Side-chain replacements in a minibinder against a group II intron maturase domain

The starting design was a 63-residue minibinder that laid two helices against a group II intron maturase-specific domain-containing protein from Bacillales. Structures and outcomes alike were computed by a prediction model, with nothing measured in an assay.

Target sequence: MESITNFIEKKLKLKVNKEKSAIDRPWKRKFLGFSFTSHKENPKIRIAKGSIKRFKQRIRELTSRRKSMNMEDRIRKLNRYLVGWLGYYQLTETPSIFKKLDGWIRRRLRMIRWKEWKKVKTKFKNLVKHGIKKGKAWEWANTRKSYWRTASSPILHRALGDQYWSDQGLKSLANRYQTKRWT

Starting binder: SELEALIEMYKQQIKQTLYQMYYLSKEMESADTRAEYARLERRFKRLFRLQQQTVRALKRARQ

Backbone model:
């Protein structure tokens, strides 16, 4: 009887202590940039949400439209960061994020290119140079959509596609992850 | 190469330690007593220190 009562009291005290310490769960910060998926039977190592947030913040700094930086220097600095970041985060077991981040980075770079062209005539000429038919090139050169929205348009994807950025020297997280796993 | 093998060893150790820490944190969440929680927490802290050392070793090896 006494041992059952003591057991119940200890469980109640521990539950109360758990609730108080739940606000201060220090072990969640100790997975060193990773977290786990919520699968009960097969949890996988995932890049932590905070790590993605810091990555995006750093990319925003390197792709800021306010910075006076030519595209070649920007891509060189991006590549240095991407390679270093992937060197650690390639440990993830959920690599689909890499294609998503690659697409987001390319969208930011398209936004910068669109701003660099400034004038409608310059935008038109560059769109035609990149293989866009004159009618569509003129339509989009005159767009009133934001830089960010225009950067995701089919026209900008076609003009400044994945191969264009690869030719400019931009490294891909997804491609490098796949290569590293084979070598 | 010996360097590539060492780097891969560190990567696997980091993954293994992450899983150990994950399941240990689940045990801590369901601990029934303060003594059990404290014992689990000491084990977790030891794994965390090992993890930090392994991550630093990986970074040095990749430089």
């Amino acid at each position: 009887m006494e041992s059952i009562t003591n057991f119940i009291e200890k469980k109640l005290k521990l539950k109360v202590n758990k609730e108080k310490s739940a606000i201060d769960r220090p072990w969640k910060r100790k997975f060193l940039g990773f977290s786990f998926t919520s699968h009960k039977e097969n949890p996988k190592i995932r890049i932590a949400k905070g790590s993605i947030k810091r990555f995006k913040q750093r990319i925003r700094e390197l792709t800021s439209r306010r910075k006076s930086m030519n595209m070649e220097d920007r891509i060189r600095k991006l590549n240095r960061y991407l390679v270093g970041w992937l060197g650690y985060y390639q440990l993830t077991e959920t690599p689909s994020i890499f294609k998503k981040l690659d697409g987001w980075i390319r969208r930011r770079l398209r936004m910068i290119r669109w701003k660099e062209w400034k004038k409608v005539k310059t935008k038109f000429k560059n769109l035609v140079k990149h293989g866009i038919k004159k009618g569509k090139a003129w339509e989009w050169a005159n767009t009133r959509k934001s830089y960010w929205r225009t950067a995701s348009s089919p026209i900008l994807h076609r003009a400044l596609g994945d191969q264009y950025w690869s030719d400019q020297g931009l490294k891909s997280l997804a491609n490098r992850y796949q290569t590293k796993r084979w070598t | 190469s010996e360097l590539e093998a060492l780097i891969e060893m560190y990567k696997q150790q980091i993954k293994q330690t992450l899983y150990q820490m994950y399941y240990l944190s689940k045990e801590m969440e369901s601990a029934d007593t303060r003594a059990e929680y404290a014992r689990l927490e000491r084990r977790f802290k030891r794994l965390f220190r090992l993890q930090q050392q392994t991550v630093r070793a990986l970074k040095r090896a990749r430089q």

Residues are the binder's unless labelled as the target's. On helix 1, L18 sat against a hydrophobic patch formed by target F31, F34, F36 and I45, with K15, Y19 and Y22 along its edge. Y19 also hydrogen-bonded to target E93 and the target P43 backbone, while K11 hydrogen-bonded to target Q90. Helix 2 ran from target W27, past target K30 and L32, to target Y88 and G87. Each round was built on the best design so far, called the baseline, and compared with it.

Round 1. In this model, I14->D, A31->S, Q52->H and R62->S appeared to leave the binder worse at binding the target. S31 gained a hydrogen bond to target K20, and S62 traded contact with target G87 for a hydrogen bond to target Q90. However, D14 put a carboxylate against target L91, where isoleucine had been a natural hydrophobic partner, and L18 lost target F36. The misplaced charge was a plausible cost, though it was never tested alone.

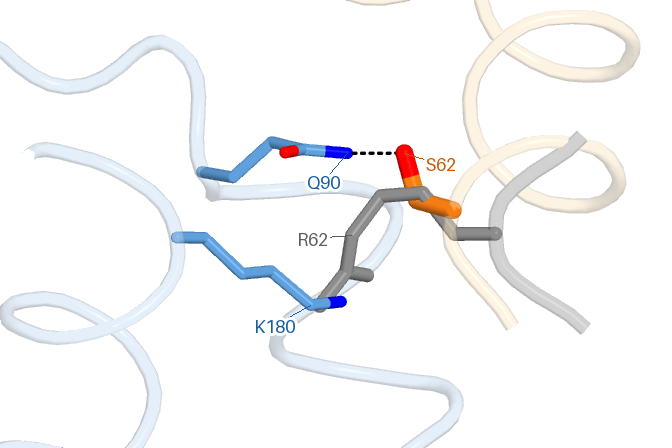
R62->S near target Q90 and K180, with the old binder laid onto the new pose, the old side chain gray, the new one orange and target residues blue. Throughout, dashed lines are the polar contacts of just the one model drawn; only those that persist from model to model count as bonds in the text.

Round 2. With S25->Q, predicted binding held steady. The longer side chain kept target W27 and also reached target F31, while E41 took over from Y37 in touching target W27. The extra reach brought no net benefit, so the starting design remained the baseline.

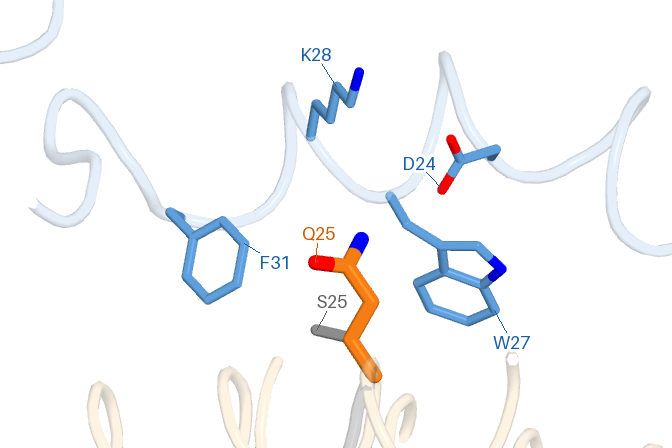
S25->Q with target D24, W27, K28 and F31.

Round 3. With K11->L, F48->Q, V55->K and K59->F, computed binding came out stronger than for the baseline. L11 gave up lysine's hydrogen bond but offered a nonpolar surface to target Q90 and L91. Q48 exchanged ring packing for a hydrogen bond to the target K30 backbone. K55 stayed on target Y88, now joined by F59 and I14, and K15 formed a salt bridge with target E93. Better hydrophobic coverage around target Y88 and L91 may have helped, but no single replacement could be credited. All four were carried forward.

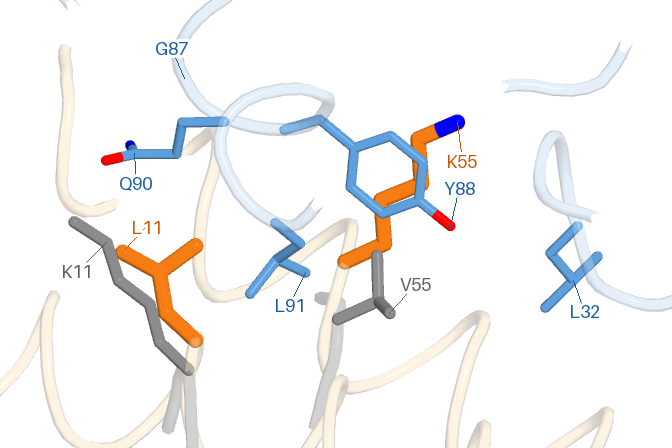
K11->L and V55->K with target L32, G87, Y88, Q90 and L91.

Round 4. Against the target, the variant with I14->L, K15->H, L18->I and S25->L was predicted to perform far worse than the baseline. The model could not place it reliably, so its contacts were unknown. Mostly neutral histidine would be a poor substitute in the salt bridge to target E93, and swapping leucine and isoleucine moves a branch point, which could spoil a close hydrophobic fit.

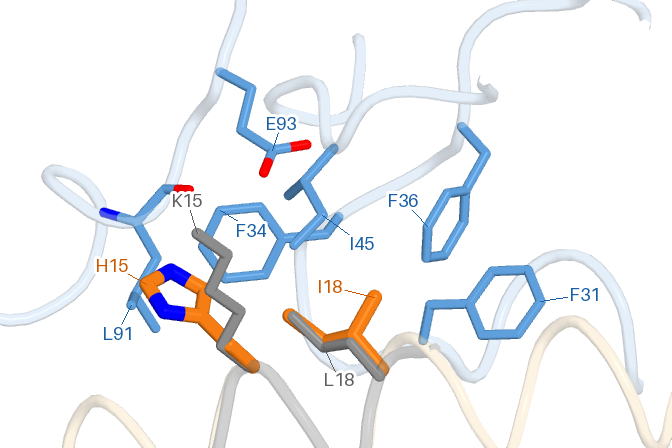
L18->I and K15->H, laid onto the earlier design's pose, with target F31, F34, F36, I45, L91 and E93.

Round 5. Following Q48->N, the modelled complex was about equally stable. The shorter amide lost the hydrogen bond to the target K30 backbone and only grazed target L32. That bond therefore seemed to contribute little here. The baseline kept Q48.

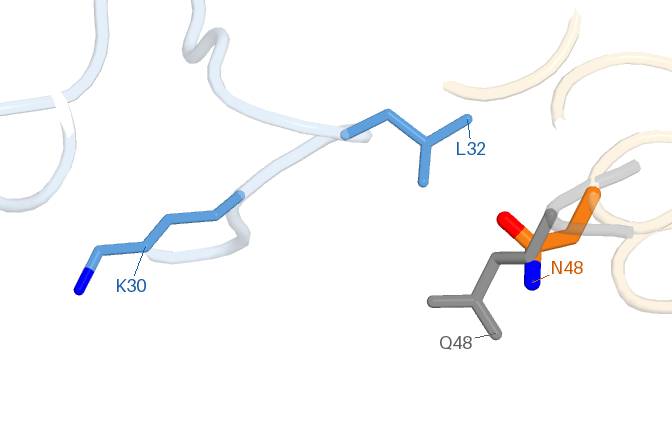
Q48->N with target K30 and L32.

Round 6. In this model, K15->G appeared to leave the binder far worse at binding, and no dependable pose emerged. Lysine had laid its hydrocarbon stem on target I45 and paired its charge with target E93. Glycine can do neither and also tends to destabilize helices. This single replacement showed that position 15 mattered, without separating those explanations.

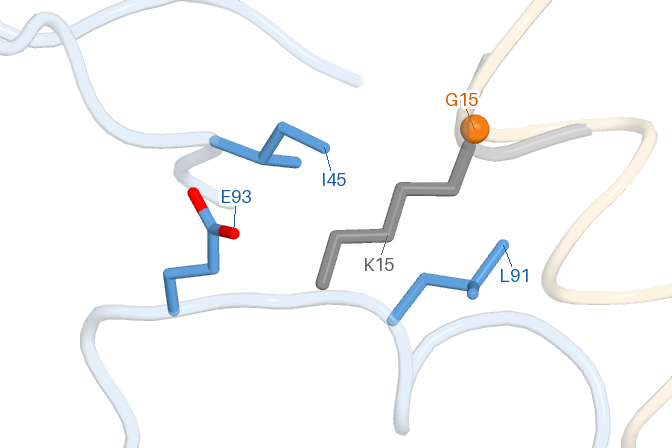
K15->G, laid onto the earlier design's pose, with target I45, L91 and E93.

Round 7. With L11->F, K15->M, Y19->L and E41->D, predicted binding weakened sharply, and the binder's placement was uncertain. Methionine lacks the charge of K15, and leucine lacks the hydroxyl of Y19, so the variant had shed both of the polar groups that had engaged target E93. That was a likely cost, although the bulkier F11 might also have interfered.

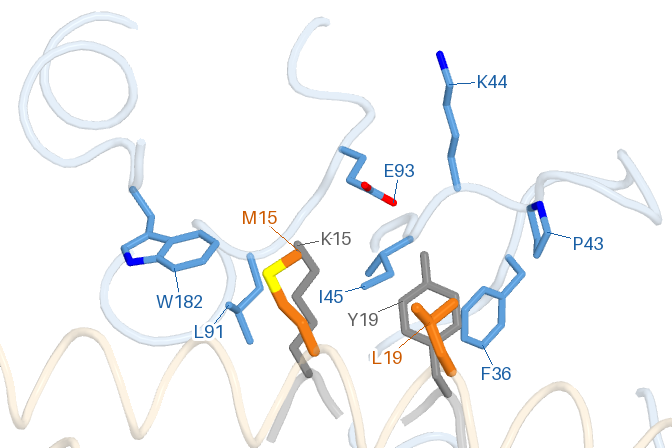
Y19->L and K15->M with target F36, P43, I45, L91 and E93.

Round 8. With Y22->V, Y23->F, E29->Q and K55->F, computed binding came out much weaker than for the baseline. There was no trustworthy pose to inspect. The Y22 ring had covered target F36 and P43, which a short valine would struggle to do. Y23 had only brushed the target, but E29 had touched target K20 and W27, and K55 target Y88, so the cause stayed open.

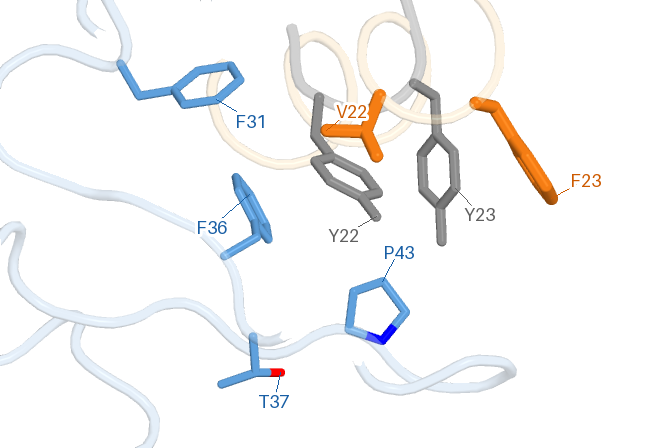
Y22->V and Y23->F, laid onto the earlier design's pose, with target F31, F36, T37 and P43.

Round 9. Against the target, the Y23->R variant was predicted to perform on par with the baseline. Tyrosine had only skimmed target P43, and arginine found no lasting partner. Position 23 seemed peripheral, and the replacement was not kept.

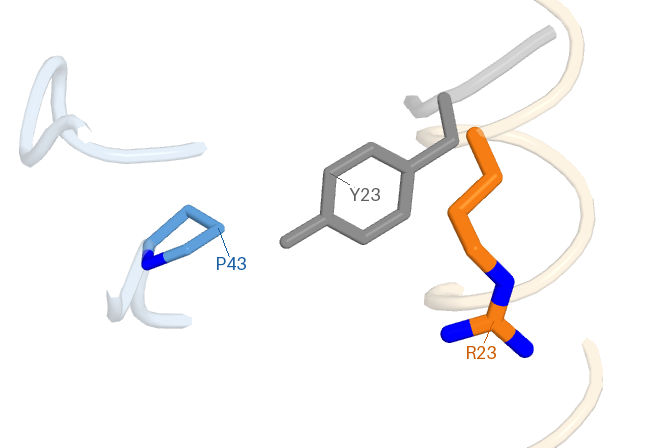
Y23->R beside target P43.

Round 10. Following K15->N, Y22->L, S25->L and D32->Y, the modelled complex was much less stable, with no well-defined binding position. Asparagine removed the charge facing target E93, and leucine removed the ring lying on target F36 and P43. These seemed likelier causes than the replacements at 25 and 32, where the original residues had hardly met the target.

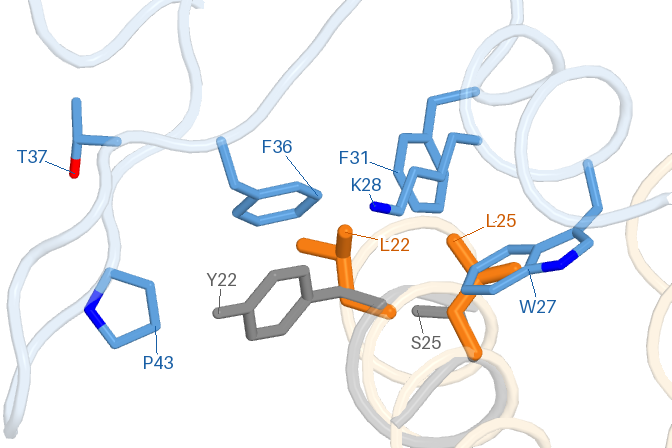
Y22->L and S25->L, laid onto the earlier design's pose, with target W27, F31, F36 and P43.

Round 11. In this model, L18->G appeared to make the binder far worse at binding. Leucine had filled the patch of target F31, F34, F36 and I45. Glycine made no sustained contact, and the binder adopted a different pose. This suggested that L18 anchored the interface, though glycine may also have loosened the helix.

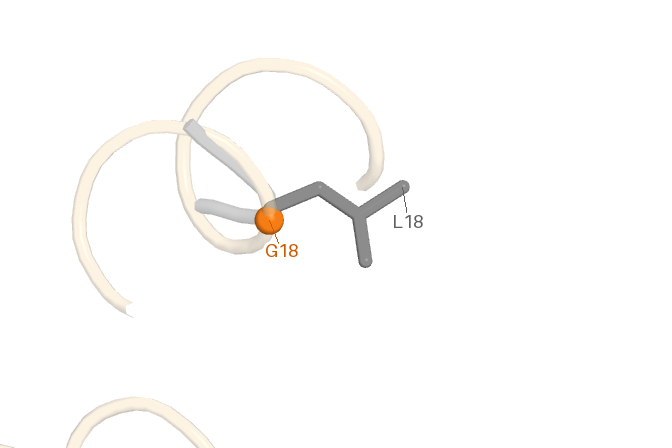
L18->G, with the old binder laid onto the new pose and no target residue close enough to draw.

Round 12. With K15->Y, Y19->V, Y22->K and D32->W, predicted binding fell steeply. Y15 still touched target I45 but offered target E93 only a neutral hydrogen bond. K22 stayed against target F36 and P43 and bonded to the latter's backbone. V19 lost all of tyrosine's contacts, W32 found no partner, and the pose shifted, taking L18 off target F31. The new hydrogen bonds apparently could not offset these losses, and the round 3 design remained the baseline.

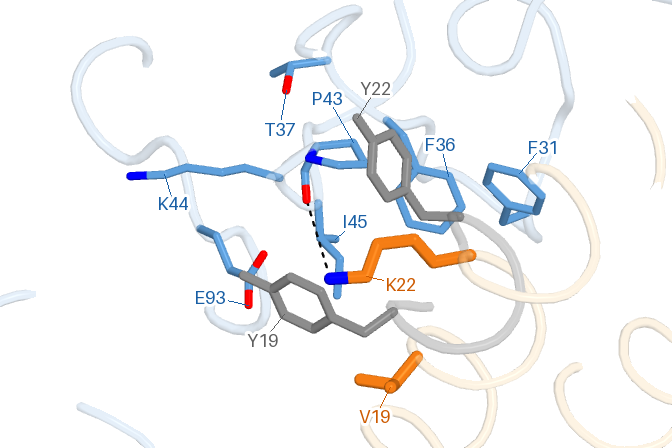
Y22->K and Y19->V with target F31, F36, P43, I45 and E93.

Round 13. With R62->Q, computed binding came out stronger than for the baseline. Arginine had rested on target G87 while hydrogen-bonding to the target V83 backbone. Glutamine both rested on target G87 and bonded to its backbone, and elsewhere F59 left target Y88. A shorter, neutral amide may have suited this exposed backbone better, although the contacts alone did not settle why. Q62 was carried forward.

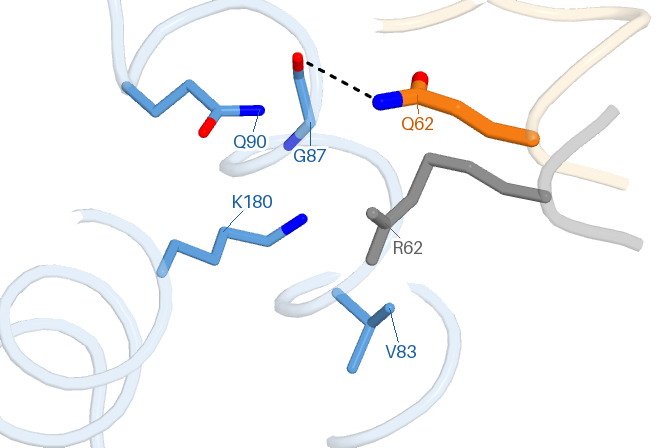
R62->Q with target V83, G87, Q90 and K180.

Round 14. Against the target, the variant with M9->R, K15->R, D32->S and K55->A was predicted to perform better than the baseline. Positions 9 and 32 had no regular target contact before or after. R15 kept the salt bridge to target E93 but left target I45 and L91, while A55 touched target I4 as well as Y88. The pose shifted: Y22 reached target F31, F44 reached target K30, and Q51 bonded to the target F31 backbone. The small alanine may have let helix 2 settle closer, but its effect was not isolated. All four replacements entered the baseline.

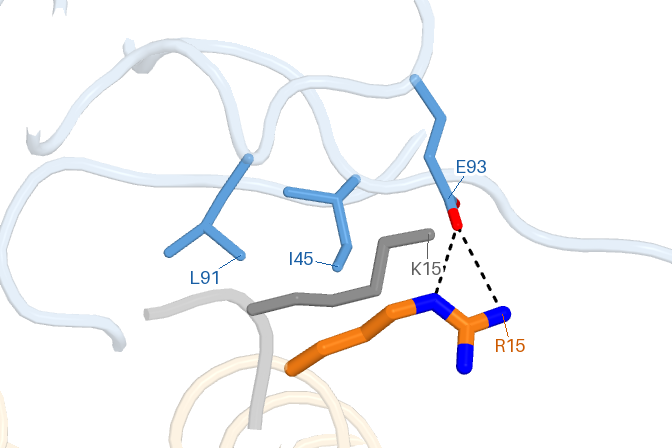
K15->R with target I45, L91 and E93.

Round 15. Following R15->I, F44->L, Q48->R and F59->V, the modelled complex was far less stable. I15 lay against target I45 and L91 but could not form the salt bridge. In a shifted pose, L44 moved from target K30 and F31 to target W27, R48 lost glutamine's backbone hydrogen bonds, and V59 lost the contacts F59 had made with target F7, K11 and L12. Losing the charge pair and both aromatic rings probably outweighed the new packing.

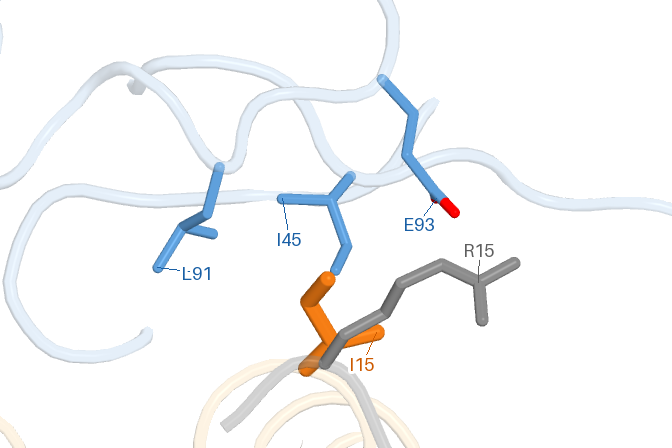
R15->I with target I45, L91 and E93.

Round 16. In this model, S25->I, Q51->F, A55->F and Q62->H appeared to leave the binder much worse at binding. I25 reached target W27 and F31. F51 touched target L32, Y88 and L91 but gave up hydrogen bonds to target Y88 and the target F31 backbone. F55 lost target I4, and H62 lost target G87. The pose moved, pulling L18 off target F36 and F44 off target K30 and F31. Two large rings beside target Y88 may have crowded the interface.

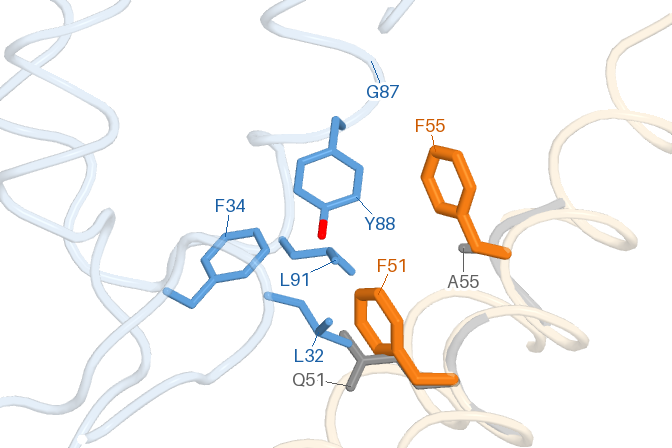
Q51->F and A55->F, with the old binder laid onto the new pose, near target L32, F34, Y88 and L91.

Round 17. With Y19->K, F44->Q, Q48->M and F59->M, predicted binding weakened greatly. K19 stayed on target F36 and I45 and took over the target E93 salt bridge from R15, but lost the bond to the target P43 backbone. Q44 only grazed target K30, M48 touched it without hydrogen bonding, and M59 moved to target Y88. In the shifted pose, Q51 lost its hydrogen bonds too. A salt bridge to target E93 was apparently not enough by itself.

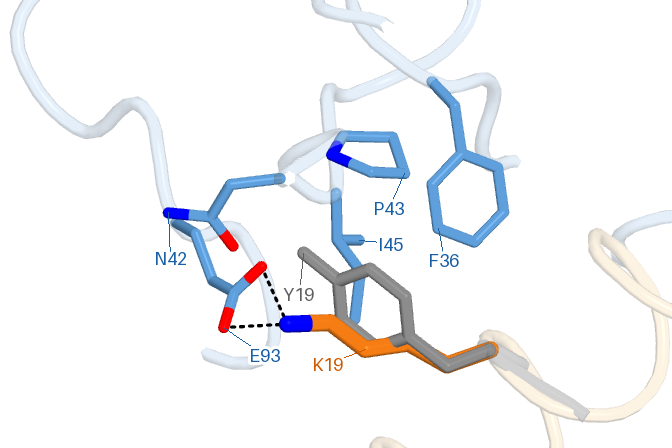
Y19->K, with the old binder laid onto the new pose, near target F36, P43, I45 and E93.

Round 18. With S25->W, computed binding came out about equal to the baseline. Tryptophan rested on target K30 and F31, which serine had scarcely reached. As with glutamine in round 2, added contact at this edge brought no clear gain, and S25 stayed.

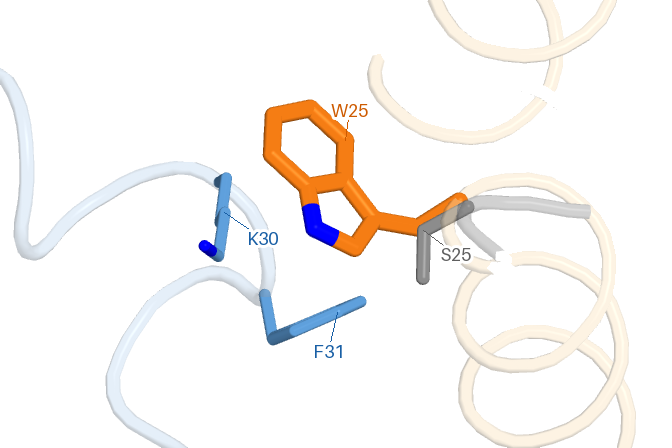
S25->W with target K30 and F31.

The best design overall came from round 14 and carried M9->R, K11->L, K15->R, D32->S, F48->Q, V55->A, K59->F and R62->Q. It was predicted to bind far better than the start, with a confidently modelled interface.

Final binder: SELEALIERYLQQIRQTLYQMYYLSKEMESASTRAEYARLERRFKRLQRLQQQTARALFRAQQ

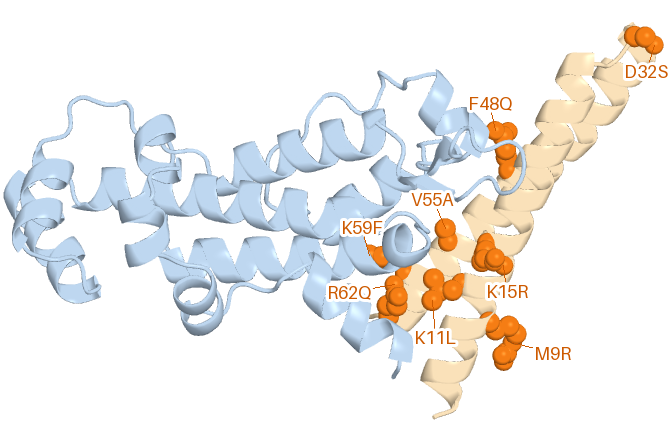
The final complex, with the target pale blue, the binder pale orange and side chains that differ from the start shown as orange spheres.

On helix 1, the predictions favored leucine at 18 on target F31, F34, F36 and I45, and lysine or arginine at 15 facing target E93. These positions had the clearest support from single replacements. The best design also kept tyrosines at 19 and 22 around target F36 and P43, and hydrophobic residues at 11 and 14 against target L91, though these were only varied in groups.

On helix 2, the predictions favored glutamine at 62 against target G87. With less certainty, they favored glutamine at 51 for hydrogen bonding, a small residue at 55 beside target Y88, and phenylalanines at 44 and 59, the latter on target F7, K11 and L12. Single replacements at 23, 25 and 48 made little difference. The changes to avoid were stripping the side chain from 15 or 18 and, judging from grouped replacements, removing the charge at 15, burying an acid at 14, losing the rings at 19 and 22, or crowding target Y88 with bulky residues at 51 and 55.